# Reading a helical surface, mutation by mutation

The surface our binder covers is a helical face of a BMERB domain-containing protein from Bilateria, where oily side chains lie among many charged ones. The binder is a 65-residue minibinder.

Target sequence: MKSGDQEEEDRCMQKWFALVNEKNALIRRQMQLNLLEKEQDLERRFEMLNEELRGVLQLQDWQKTDAQRSREALLLEELVALVDKRDELVQHLDSQEKAIEEDEMMALATRRQRLPPERNNCKLQ

Starting binder: NIKKKIERKLKKAKGGSLSYQIRVVKALLKAIISSDFDSEDRKEVINKLIDIVFDVSKKRKKKKQ

Modelled complex:
Amino acid sequence: MKSGDQEEEDRCMQKWFALVNEKNALIRRQMQLNLLEKEQDLERRFEMLNEELRGVLQLQDWQKTDAQRSREALLLEELVALVDKRDELVQHLDSQEKAIEEDEMMALATRRQRLPPERNNCKLQ
Amino acid sequence: NIKKKIERKLKKAKGGSLSYQIRVVKALLKAIISSDFDSEDRKEVINKLIDIVFDVSKKRKKKKQ
Repeated sequence: MKSGDQEEEDRCMQKWFALVNEKNALIRRQMQLNLLEKEQDLERRFEMLNEELRGVLQLQDWQKTDAQRSREALLLEELVALVDKRDELVQHLDSQEKAIEEDEMMALATRRQRLPPERNNCKLQ
Repeated sequence: NIKKKIERKLKKAKGGSLSYQIRVVKALLKAIISSDFDSEDRKEVINKLIDIVFDVSKKRKKKKQ
């Protein structure tokens, strides 16, 4: 086997690795977009909850019915649950930001070491 | 006085990370739900805890922009 055949195999393998790395980076960015969408949903729920909860809290104790007291307790428990979910999302978002920064650093390194463009003669085997 | 105790815990948490502050606020909210203390102090403390949750949220979004 001549060196020209080995260079073509190396070129195909490097292109394949570059495609896999690009695919993995896109998957991580999609996951971050999903987490950001969930964060926006939680923020809307916090705003709605805050409006209702502060309204009930403005009532004096003698003005509150048993139903309003039960509602206040449920809203406070929901607030705790939303805070817990937000803490979890923040941890995931911080992890994804670090991974995306590493993807960007790898992309810059790949551009500086990029092989010349070549027609795709690789066969899927 | 429960209000003073809560304010002391929040002041201590201010030196920690944003995540730690959120966890302290969560624990204090749970304690308030199970406690039966003066309704004016309860309202003031709950409103303060809600404000801290939103303030921490805004600080995190600001850093990402």

Every complex here is a computer model, and every outcome is a prediction drawn from such models, not a measurement. Each round mutates the binder and compares it with the parent sequence, the best design up to that point.

## Round 1

Q: Binder V56, in helix 3, only grazes target R86. What does V56G do?

A: Predicted binding is essentially unchanged, so the parent sequence stays. Glycine also grazes R86, and the valine side chain seems to contribute little.

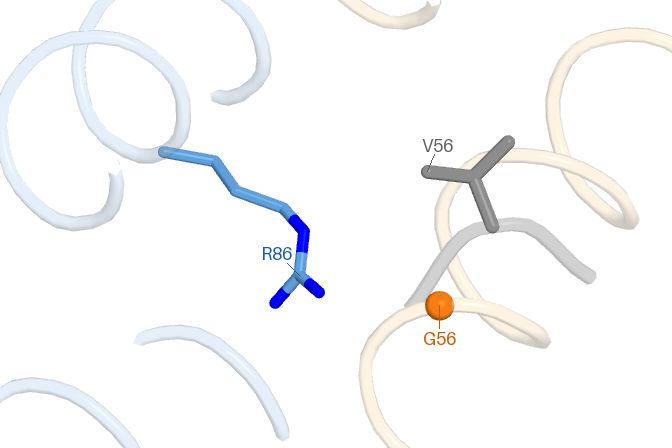
V56G beside target R86, with the old side chain gray, the new one orange and target residues blue. These views use one predicted model apiece and draw its polar contacts as dashes; only those that persist from model to model count as bonds in the text.

## Round 2

Q: Binder E7, in helix 1, has no lasting target contact, while K26, in helix 2, touches target V80 and forms a salt bridge with D84. What follows from E7I with K26R?

A: Predicted affinity holds level, and neither is kept. I7 stays off the interface, and arginine gives up V80 but preserves the charge pair with D84.

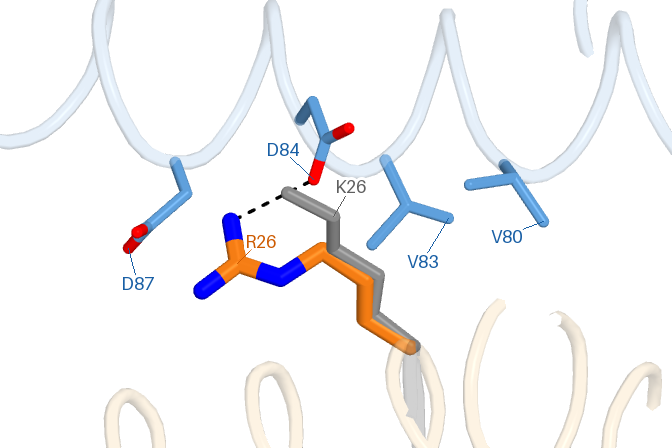
K26R with target V80, V83, D84 and D87.

## Round 3

Q: Binder I46, in helix 3, rests against target L57 and L76. How does I46T fare?

A: There is no clear predicted change, and the parent sequence stands. Threonine reaches only L57, so a smaller, similarly branched residue appears tolerable.

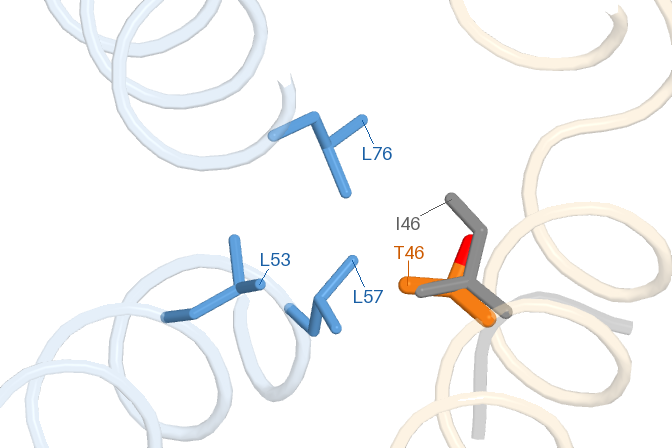
I46T with target L53, L57 and L76.

## Round 4

Q: Binder K30, in helix 2, leans on target V80. What about K30I?

A: Predicted binding stays about the same, and lysine remains. Isoleucine touches V80 too, probably supplying what lysine's hydrocarbon stem already does.

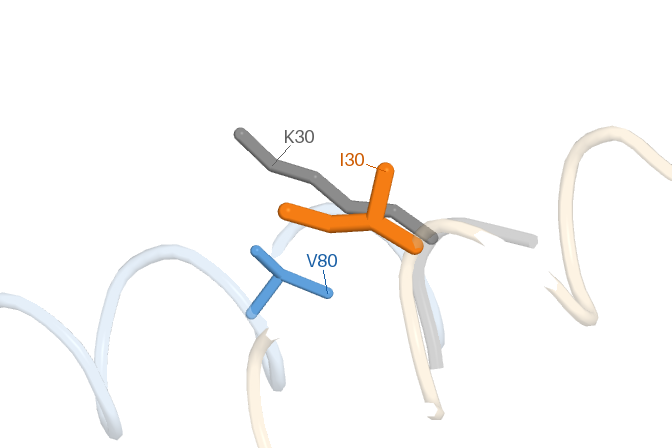
K30I beside target V80.

## Round 5

Q: Binder L29, in helix 2, contacts target L79 and V80, and S57, in helix 3, hydrogen-bonds to target R86. What happens with L29M and S57R?

A: The pair is a predicted draw and is dropped. Methionine keeps both hydrophobic contacts. Arginine meets target E43, F46 and R86, but its positive charge near R86 may offset the added packing.

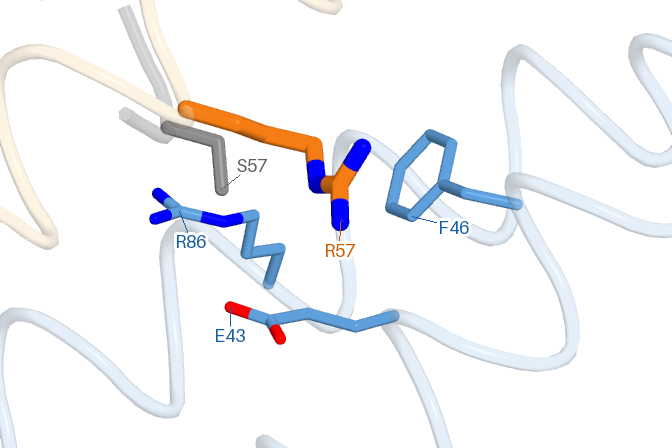
S57R with target E43, F46 and R86.

## Round 6

Q: In helix 3, binder I50 touches target L53, R54 and L79, and binder F54 touches target F46, E47 and N50. What do I50L and F54E do together?

A: They bring a large predicted gain and define the new parent sequence. Leucine keeps the old contacts and adds target F46. Glutamate still touches F46, hydrogen-bonds to target N50 and forms a salt bridge with target R54. Better hydrophobic fit and charge pairing are both plausible causes, but this round cannot separate them.

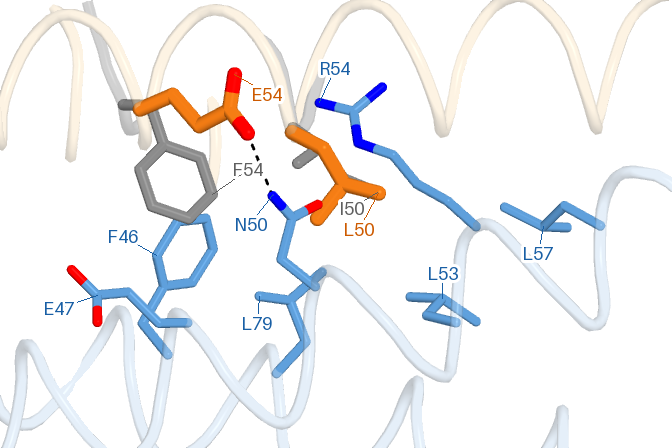
I50L and F54E with target F46, E47, N50, L53, R54 and L79.

## Round 7

Q: Binder K30 still lies against target V80. What does K30H change?

A: Predicted affinity rises, and H30 is carried forward. Histidine retains V80 and hydrogen-bonds to target D84, while binder K26 gives up its salt bridge there and leans on D87. A ring that both packs and bonds probably suits this border, offering something isoleucine cannot.

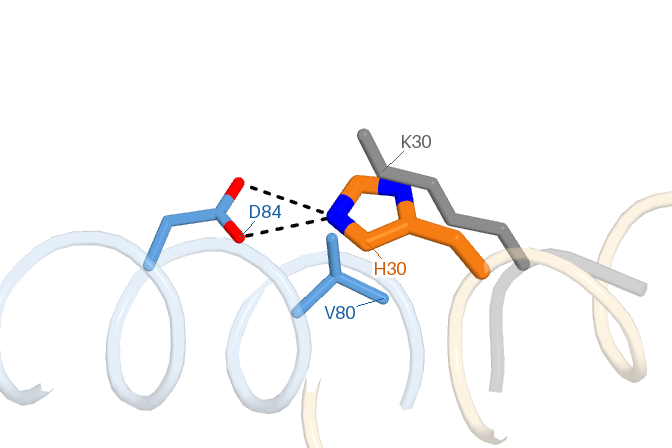
K30H with target V80 and D84.

## Round 8

Q: Binder K26 now lies across target V83, D84 and D87, with a salt bridge to D87. What is the effect of K26S?

A: Predicted binding hardly moves, so K26 stays. Serine hydrogen-bonds to D84 and binder H30 settles against that same residue, perhaps compensating for the lost bridge.

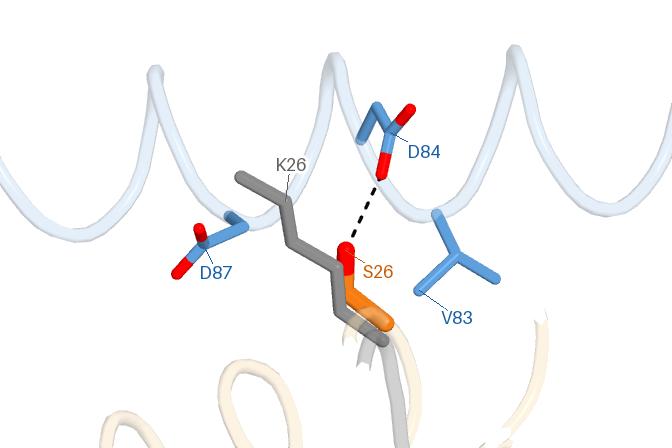
K26S with target V83, D84 and D87.

## Round 9

Q: Binder I33, in helix 2, sits against target L76. How does I33A compare?

A: Predicted binding is weaker, and the mutation is discarded. Alanine makes no lasting contact, presumably because it is too short to cover the leucine.

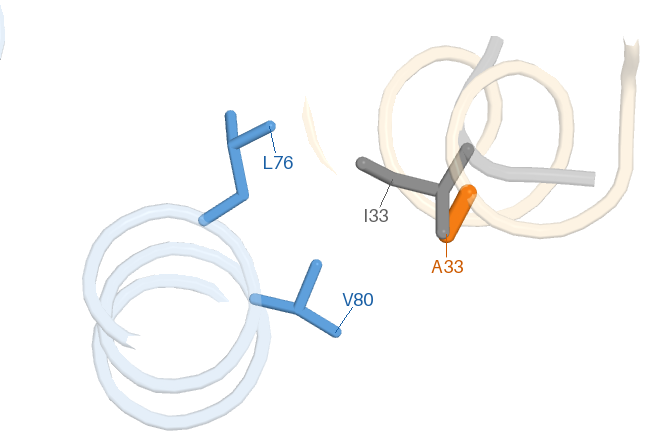
I33A with target L76 and V80.

## Round 10

Q: Binder R42, in helix 3, just brushes target L76. What comes of the charge reversal R42D?

A: Neither a predicted gain nor a loss emerges, and R42 remains. Aspartate has no steady partner, suggesting that charge matters little at this fringe.

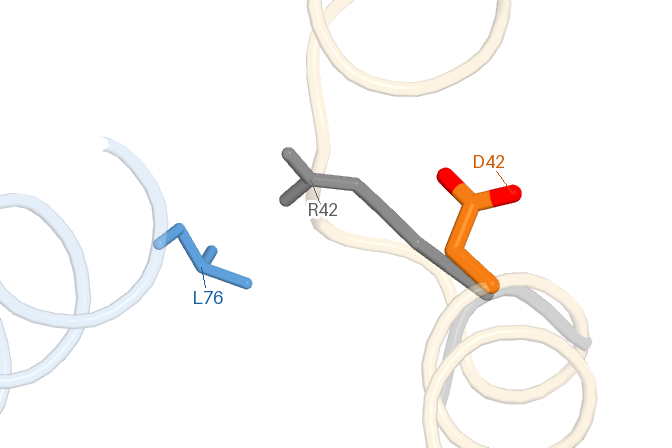
R42D near target L76.

## Round 11

Q: Binder K26 spans target V83, D84 and D87, while S39, in helix 3, skims target D61. What about K26Y with S39K?

A: Predicted affinity falls sharply, and both are rejected. The model cannot place the binder reliably, so there are no new contacts to interpret. Tyrosine might crowd the interface, but either mutation could be responsible.

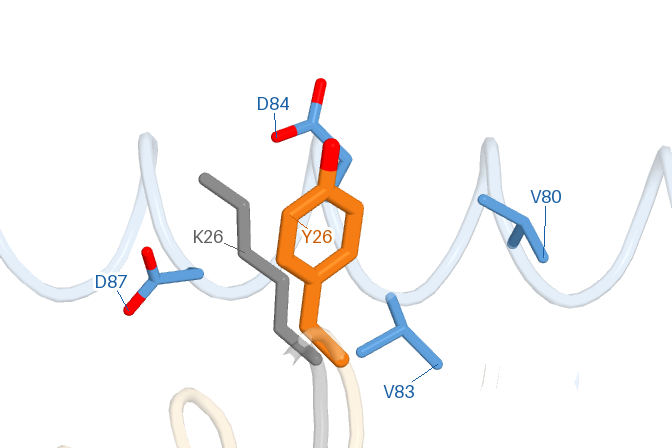
K26Y with target V80, V83, D84 and D87.

## Round 12

Q: In helix 3, binder E54 forms a salt bridge with target R54, and binder R60 forms one with target E39. What do E54F and R60L yield?

A: The result is a predicted loss, leaving the parent sequence in place. Phenylalanine meets target F46, E47 and N50, and leucine meets R86 and V90. This packing apparently does not repay two lost salt bridges, though each mutation's share is unknown.

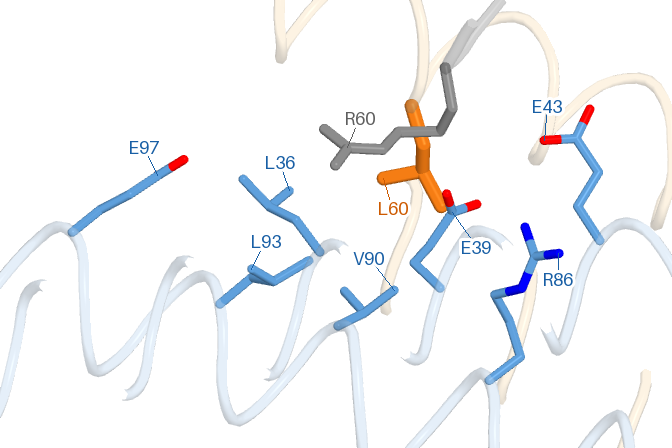
R60L with target E39, E43, R86, V90 and E97.

## Round 13

Q: Binder I22, in helix 2, lies along target R86 and D87. Where does I22V leave us?

A: With weaker predicted binding, so isoleucine stays. Valine touches the same two residues, and the contacts do not explain the difference. Having one carbon fewer may loosen the fit.

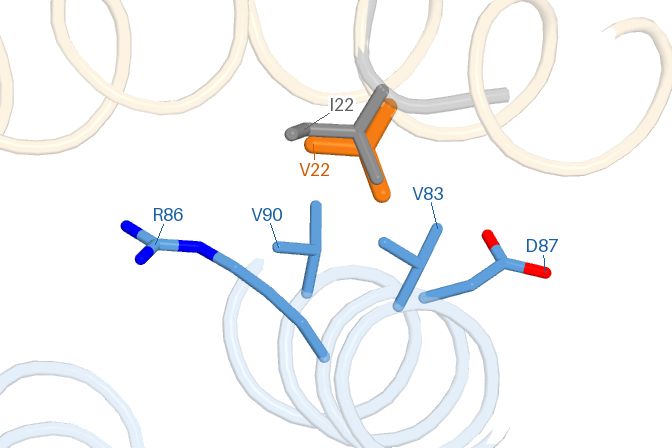
I22V with target V83, R86, D87 and V90.

## Round 14

Q: Binder I46 contacts target L57 and L76. What does I46F do there?

A: It causes a large predicted loss and is not kept. Phenylalanine touches the same leucines, so the contacts alone give no reason. Since threonine is tolerated in round 3, the ring is probably too bulky.

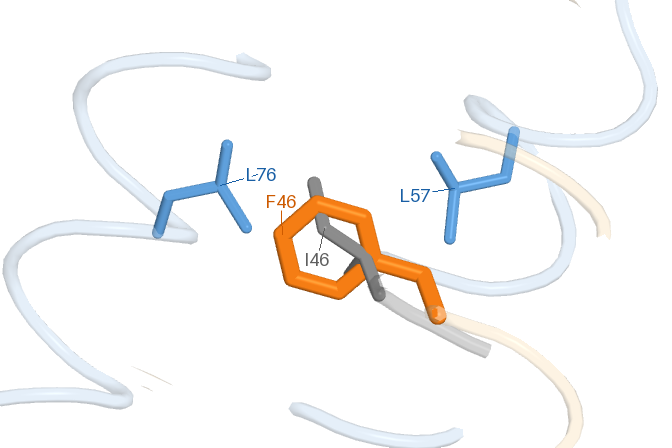
I46F with target L57 and L76.

## Round 15

Q: Binder L29 nestles against target L79, V80 and V83. How does L29D fare?

A: Predicted binding is much weaker, and leucine remains. Aspartate keeps only V80. Putting a charge on this oily patch likely costs both packing and hydration, costs that the methionine of round 5 avoids.

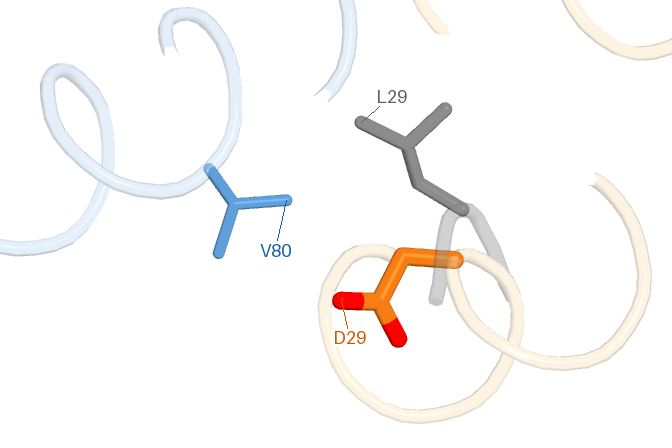
L29D near target V80, with the old binder laid onto the new pose.

## Round 16

Q: In helix 2, binder S19 lightly touches target V90 and D94, and V25 contacts target V83. What follows from S19A with V25A?

A: Predicted affinity falls, and neither is adopted. A19 remains marginal, while A25 now scarcely reaches V83. Thinner cover over V83 is a plausible cause, although the missing serine hydroxyl may also count.

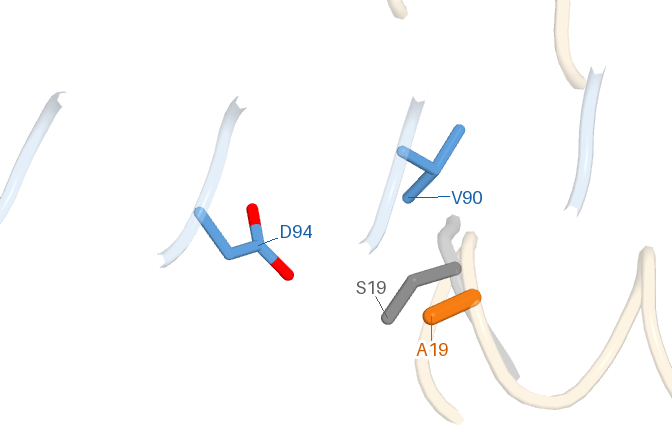
S19A with target V90 and D94.

## Round 17

Q: Binder L50 touches target F46, L53, R54 and L79, and binder R60 pairs with target E39. What do L50I and R60K bring?

A: A steep predicted loss follows, so the parent sequence holds. Isoleucine picks up target N50 but loses F46 and L79, and lysine finds no steady partner. Side-chain shape and reach seem to matter even between close relatives, though we cannot apportion the effect.

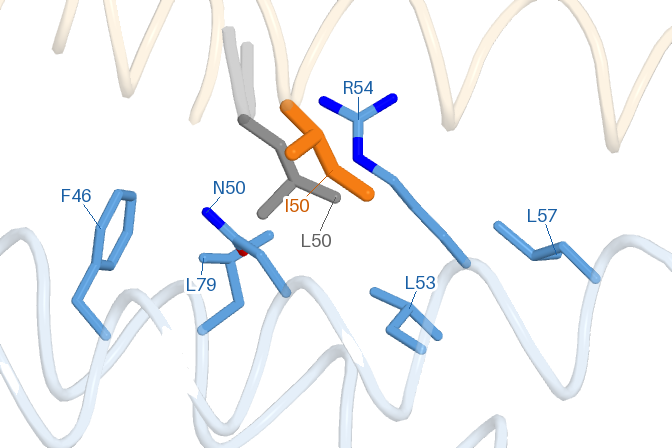
L50I with target F46, N50, L53, R54 and L79.

## Round 18

Q: Binder K64, near the end of helix 3, forms salt bridges with target E39 and E43. What does K64R do?

A: Predicted binding is stronger, and R64 joins the parent sequence. Arginine keeps both bridges and adds contact with target L36 and Q40. Its broad, flat charged group probably covers more surface while still pairing with the acids.

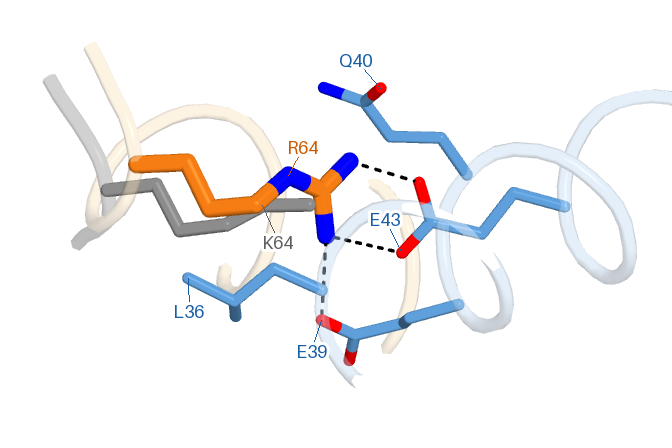
K64R with target L36, E39, Q40 and E43.

## Round 19

Q: Binder S57 touches target E43 and hydrogen-bonds to target R86. What is the effect of S57Q?

A: Predicted affinity is about level, and serine stays. Glutamine contacts target E43 and F46 but loses the bond to R86, apparently an even trade.

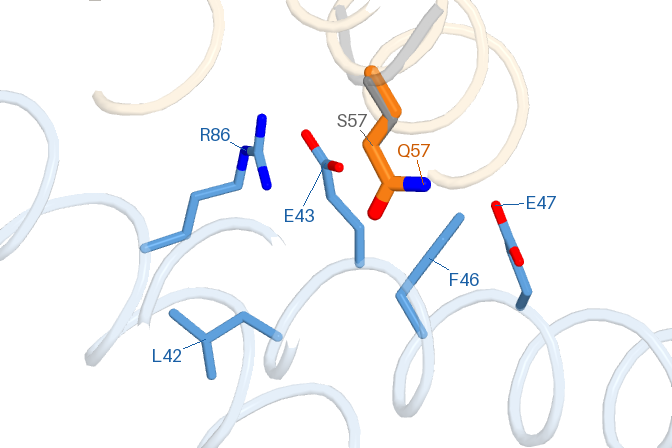
S57Q with target E43, F46 and R86.

## What this target wants

The best design carries K30H, I50L, F54E and K64R, and its predicted binding is far stronger than that of the starting binder.

Final binder: NIKKKIERKLKKAKGGSLSYQIRVVKALLHAIISSDFDSEDRKEVINKLLDIVEDVSKKRKKKRQ

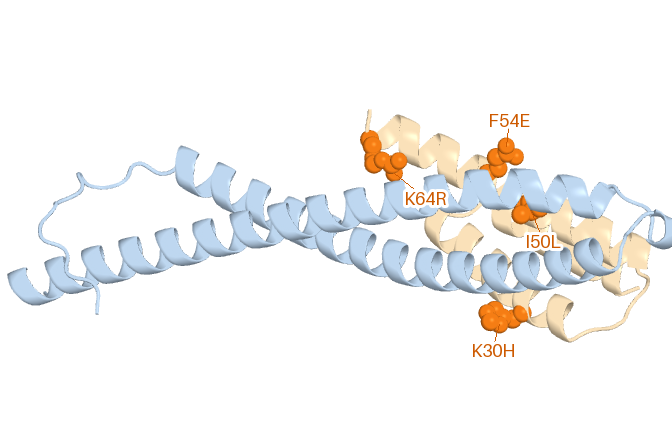
The final complex, with the target pale blue, the binder pale orange and side chains that differ from the start as orange spheres.

The predictions favor well-fitted aliphatic side chains at the center of the interface. Binder L29 and I33 cover the patch formed by target L76, L79, V80 and V83, with support from binder V25, and I22 lies along target R86 and D87. Binder I46 meets target L57 and L76, while binder L50 reaches target F46, L53 and L79.

Around this core, they favor matched polar partners: binder H30 for target D84, binder E54 for target R54, and arginines at binder 60 and 64 for the acidic region around target E39 and E43. The support for L50, E54 and R60 comes from paired mutations, so their individual worth is uncertain. Binder positions 42, 56 and 57 tolerate the replacements tried, and position 26 accepts serine or arginine.

The predictions argue against a negative charge at binder 29, a bulky ring at 46, shorter side chains at 22 and 33, and the combination of K26Y with S39K.